The surface this nanobody covers is a lysine-rich patch of strand, loop and helix on the small ubiquitin-related modifier (SUMO) of Aphidinae aphids. All structures and binding effects here are computed rather than measured, and may be mistaken.

Target: MAVVKSDAHEKINLKVLSQNNAVVQFKIKKHAYLKKLMNAYCERSGLAMGTVRFRYNGQVISEADTPSSLDMEEGDTIEVYQQQTGGQNIFLDYY

Starting nanobody: QVKLEESGGGLVQAGGSLRLSCAASGSISSIDSVGWFRQAPGKEREFVADIYLVDGRTYYADSVKGRFTIYRDNYKNTVYLQMNSLKPEDTAVYYCNADDDSGELSYWGQGTQVTVSS

Nanobody numbering is sequential along the chain. Every swap is in the nanobody, and each variant is compared with the reference, the best design so far.

What does R57M+S102Y do to the starting design? It is expected to hurt. In CDR2, R57 hydrogen-bonds to the target's H31 backbone and Y33, which methionine's side chain cannot mimic. In CDR3, S102 only grazes target K36 and A40. The variant has no reliable pose, so the blame cannot be divided.

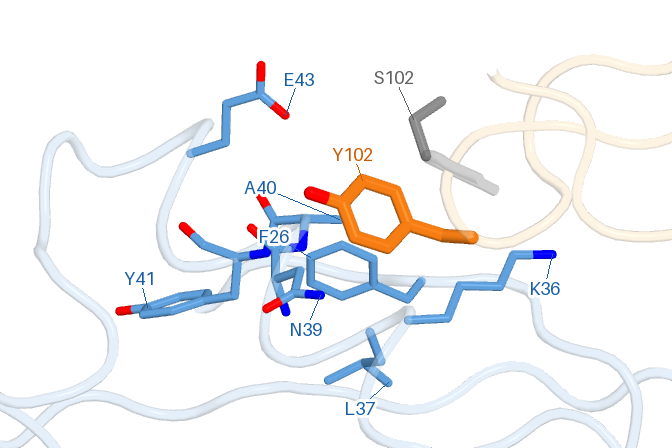
S102Y near target K36, L37 and A40, overlaid on the reference pose, with old side chains gray, new ones orange and the target blue. Dashes in these pictures mark polar contacts in a single prediction; the text follows the consensus of the predictions, so the two can differ.

How does D32E+S33G fare in CDR1? It is a poorer predicted binder. D32 forms a salt bridge with target K36, and S33 a hydrogen bond with target K29. Glutamate keeps the charge but lengthens the reach, while glycine loses the hydroxyl. Either could matter, and no dependable pose emerges.

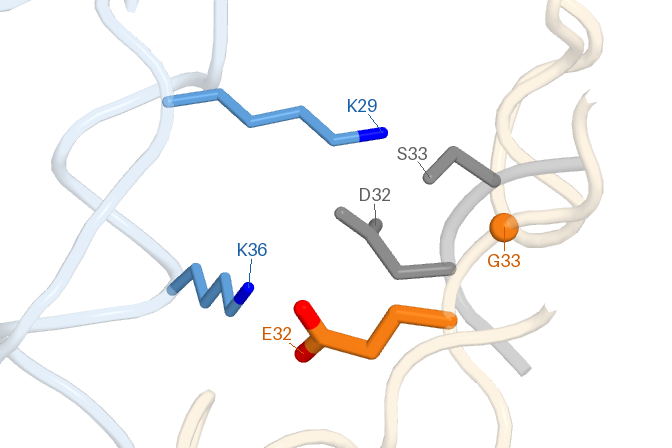
D32E+S33G with target K29 and K36.

What about R57Y+D101Y? The pair is inferior by the score, and its placement is uncertain. D101 in CDR3 only brushes target K36, whereas R57 both packs and hydrogen-bonds. A rigid ring may be unable to follow arginine's path, though losing an acid near a lysine could also count.

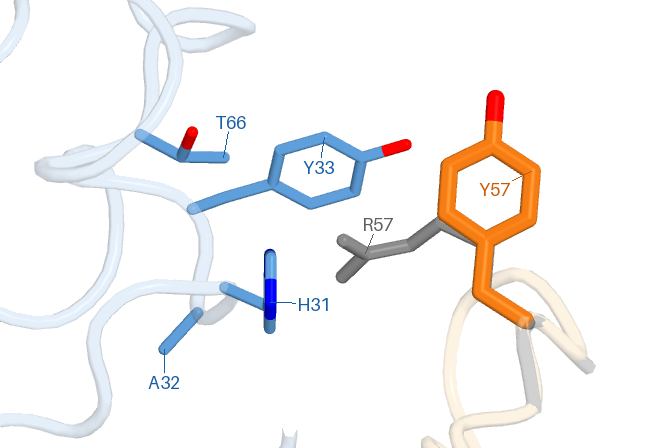
R57Y by target H31 and Y33, overlaid on the reference pose.

What follows from D99N+D100T in CDR3? These swaps are predicted to be damaging. D99 pairs with target K11 and K29, and a neutral amide cannot form those salt bridges. D100 binds target K36 through its backbone, which threonine could in principle still do. Lost charge is a plausible cause, but there is no firm pose to check.

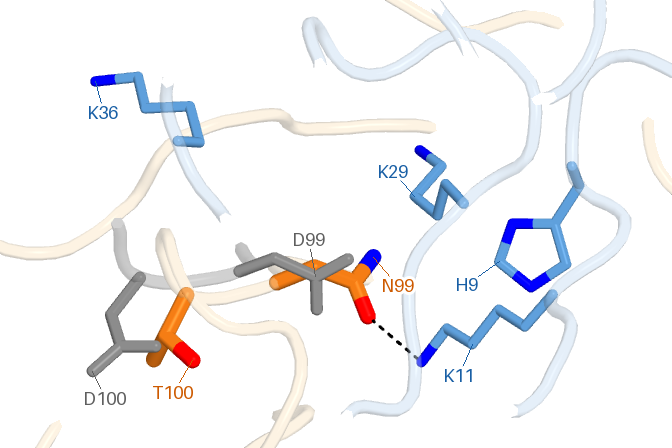
D99N+D100T with target K11, K29 and K36.

How does Y52F+L53F compare in CDR2? It is a better predicted binder and becomes the reference. F52 packs against target K29, H31 and A32 just as tyrosine did, and residue 53 has no lasting contact before or after. The pose shifts, and the binder's D50 now packs against K29 too. A ring without a hydroxyl may settle more comfortably here, but neither swap is tested alone.

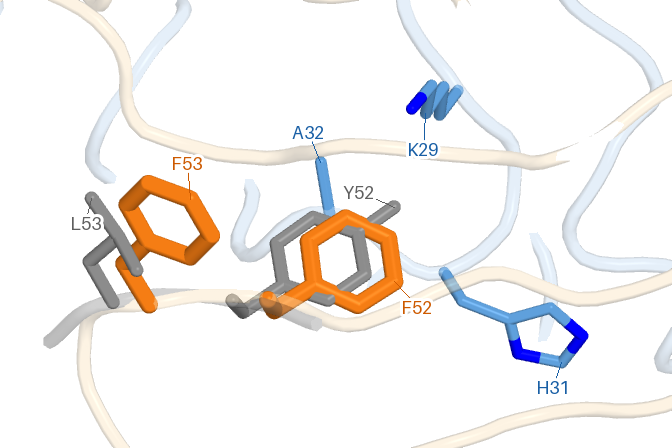
Y52F+L53F with target K29, H31 and A32.

Where does F52Y+E104G lead? It is expected to hurt badly, and yields no trustworthy pose. It restores the hydroxyl at 52 and removes the CDR3 salt bridge between E104 and target R44. Glycine may also loosen the loop, so tyrosine cannot take all the blame.

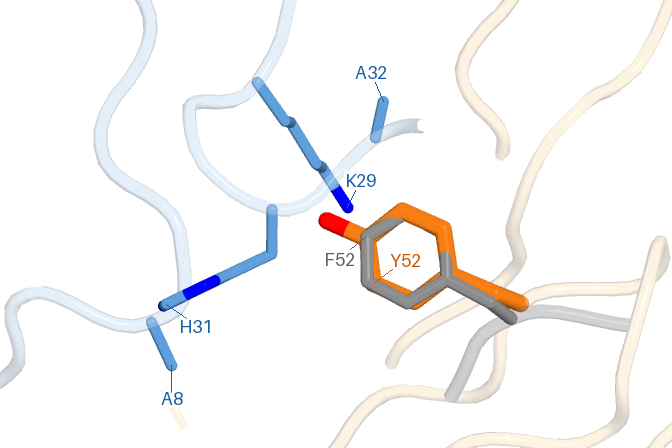
F52Y with target K29, H31 and A32.

What is the effect of S33R+V54I? The variant is far inferior by the score and cannot be placed with confidence. Arginine puts a long, positive side chain where serine hydrogen-bonded to target K29, which invites repulsion. Isoleucine, replacing a valine that rests on target Y33, looks the milder change, though its share is unknown.

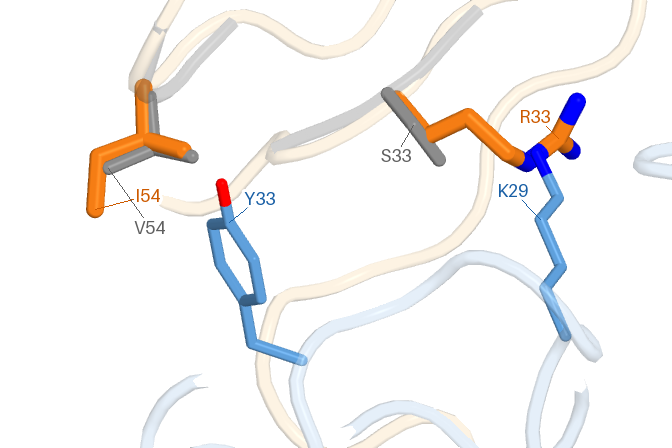
S33R+V54I by target K29 and Y33, overlaid on the reference pose.

What does G103I do by itself in CDR3? It is predicted to be advantageous and is carried forward. Glycine hardly reaches target K27 and K36. In a shifted pose, isoleucine packs against target F26, I28, K36, L37 and A40, between strand and helix. The gain belongs to this swap, and probably comes from filling a largely hydrophobic groove.

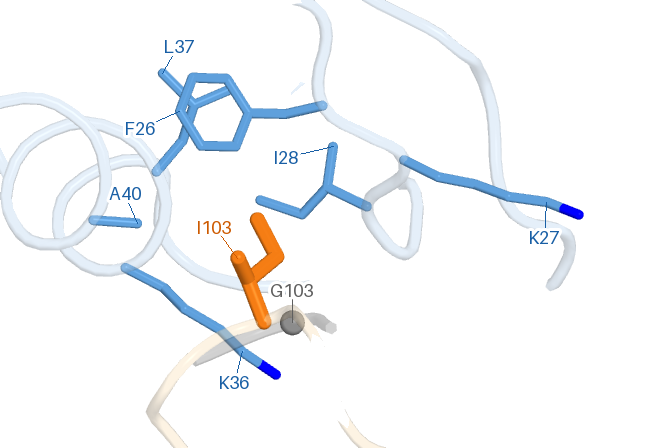
G103I with target F26, I28, K36, L37 and A40.

And V54E+S102R? This pair is expected to help, and joins the reference. As the pose moves, residue 54 trades packing on target Y33 for a salt bridge with target K35. Residue 102 goes from skimming target A40 to no stable contact. The new charge pair is the likelier explanation, although the swaps are not separated.

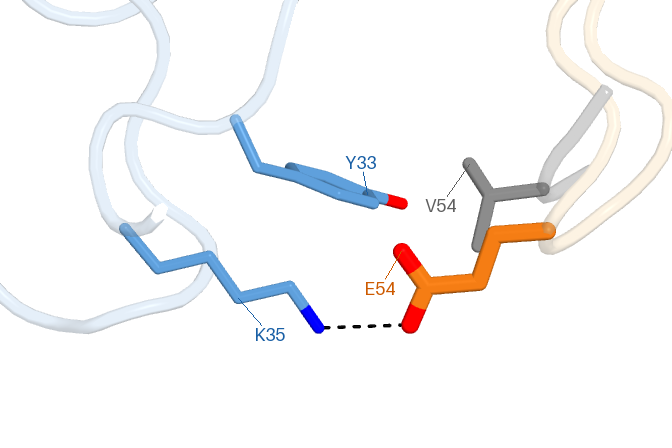
V54E with target Y33 and K35.

What happens with F52L alone? The result is a much poorer predicted binder. Phenylalanine lies against target K29, H31 and A32, whereas leucine meets H31 and Y33 in an altered pose. New contacts form elsewhere, but the binder's S33 loses its hydrogen bond to K29 and D50 its packing there. The flat ring seems to hold this arrangement together in a way leucine cannot.

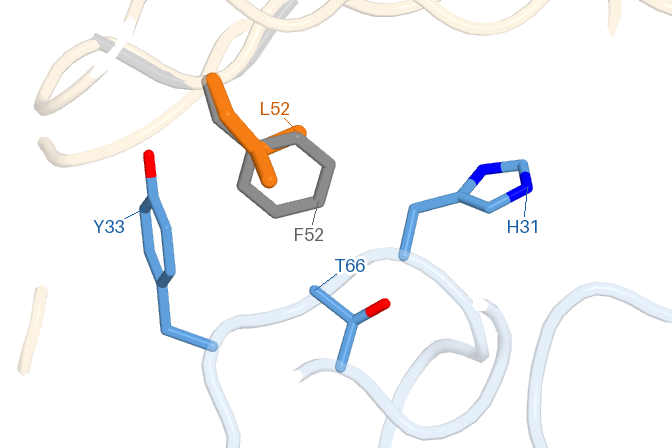
F52L with target H31, Y33 and T66, the reference overlaid on the variant's pose.

How does D32W+R57I turn out? It is predicted to be severely damaging, with no credible pose. Tryptophan cannot keep the salt bridge to target K36, nor isoleucine the hydrogen bonds to target H31 and Y33. Hydrophobic bulk appears a poor exchange at one or both sites.

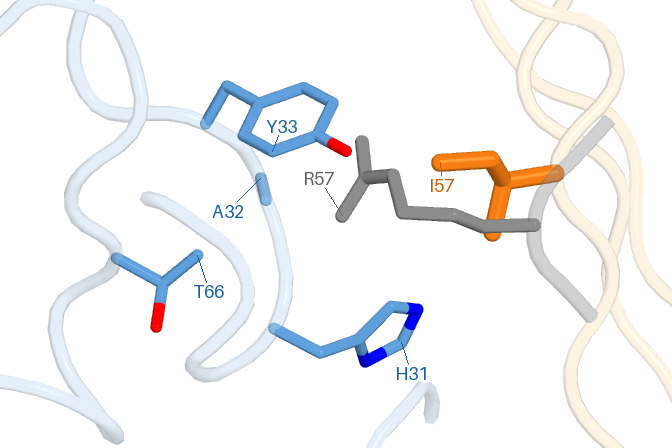
R57I with target H31, A32 and Y33.

What comes of D50Q+S106E? By the score it is greatly inferior. D50 sits close to the like-charged target E10, but also forms a salt bridge with target K29, which glutamine scarcely touches. In CDR3, E106 turns a glancing contact with target K11 into a salt bridge. The pose shifts and other contacts appear, yet the binder's S33 and F52 both let go of K29. Disrupting that cluster probably outweighs the gains.

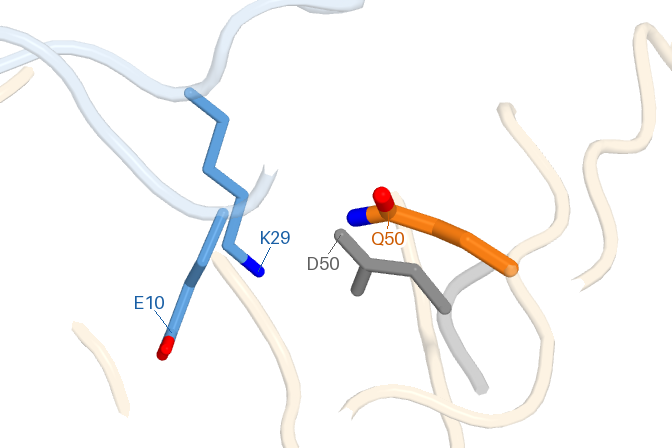
D50Q with target E10 and K29.

What does S33D do on its own? It is expected to hurt a great deal. Aspartate replaces serine's hydrogen bond to target K29 with packing and a salt bridge, which looks attractive. However, the binder's D50 and F52 stop packing on K29, and framework F37 comes away from target E10. With D50 and D99 already pairing with that lysine, another acid may simply crowd it.

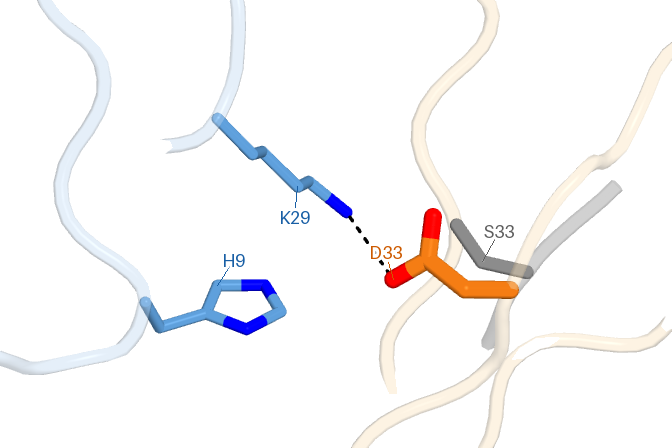
S33D with target H9 and K29.

How does S33N+R57Y perform? It too is a far poorer predicted binder. Asparagine is neutral but bulkier than the serine that meets target K29, and tyrosine again replaces the arginine bonded to target H31 and Y33. Without a settled pose, the two effects cannot be told apart.

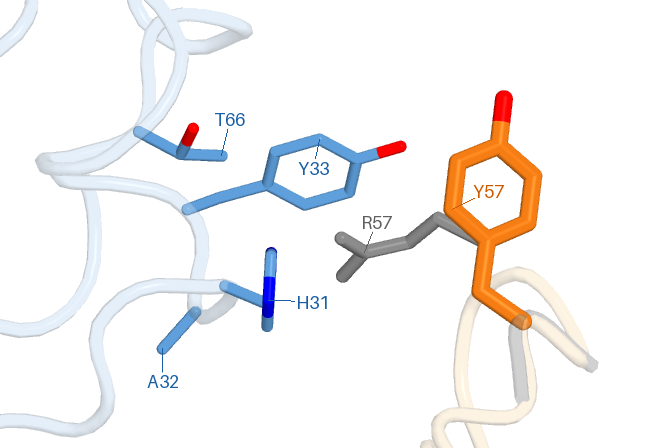
R57Y beside target H31, A32 and Y33, overlaid on the reference pose.

What of R57N+E104D? The combination is predicted to be damaging. Asparagine, probably too short, keeps no regular contact with the target. D104 gains a salt bridge with target R44, where E104 now only grazes target F26. But the pose shifts, breaking the binder's D55 hydrogen bond to target Y33 and its D99 salt bridge to target K11.

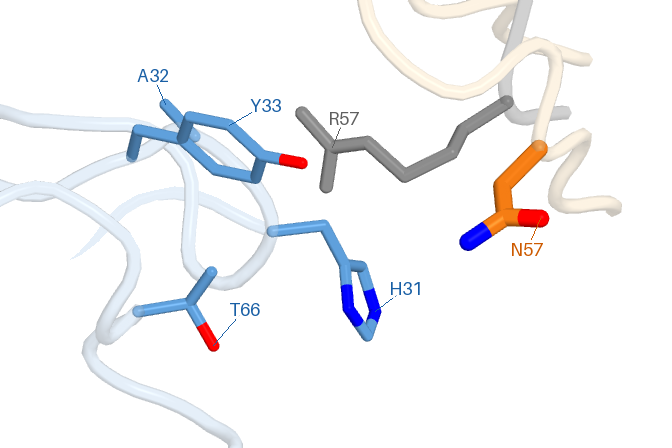
R57N with target H31, Y33 and T66.

How does D32Y+D50E compare? It is expected to hurt considerably. Tyrosine packs on target A32 and K36 but gives up the salt bridge to K36. E50 keeps the bridge to target K29 without aspartate's packing. Although new salt bridges form in the shifted pose, the binder's D100 loses its backbone bond to K36 and I103 leaves target I28. Either swap could be unseating CDR3.

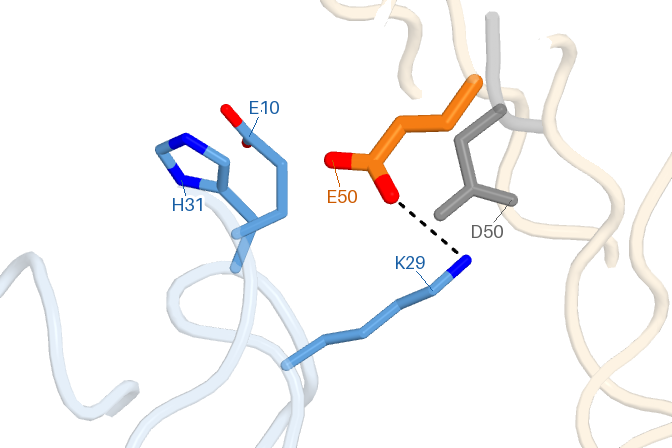
D50E with target E10, K29 and H31.

The best design overall carries Y52F+L53F+V54E+S102R+G103I. It is a far better predicted binder than the start, with a confidently modelled interface.

Final nanobody: QVKLEESGGGLVQAGGSLRLSCAASGSISSIDSVGWFRQAPGKEREFVADIFFEDGRTYYADSVKGRFTIYRDNYKNTVYLQMNSLKPEDTAVYYCNADDDRIELSYWGQGTQVTVSS

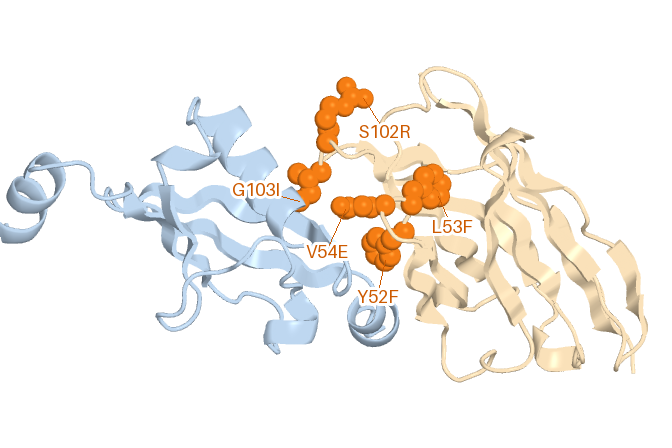
The whole final complex, with the target pale blue, the nanobody pale orange and side chains that differ from the start as orange spheres.

The predictions favor a binder that surrounds target K29 with a small hydroxyl at 33, aspartates at 50 and 99, and phenylalanine at 52. They favor a branched hydrophobic side chain at 103 for the groove lined by target F26, I28, L37 and A40. Acids at 32 and 54 meet target K36 and K35, while D55 and a long hydrogen-bonding arginine at 57 hold the target's H31–Y33 loop, though these preferences rest on paired swaps or contacts alone. The clearest things to avoid are leucine at 52 and an extra acid at 33. More broadly, a new salt bridge is not expected to pay when it disturbs the fit around K29.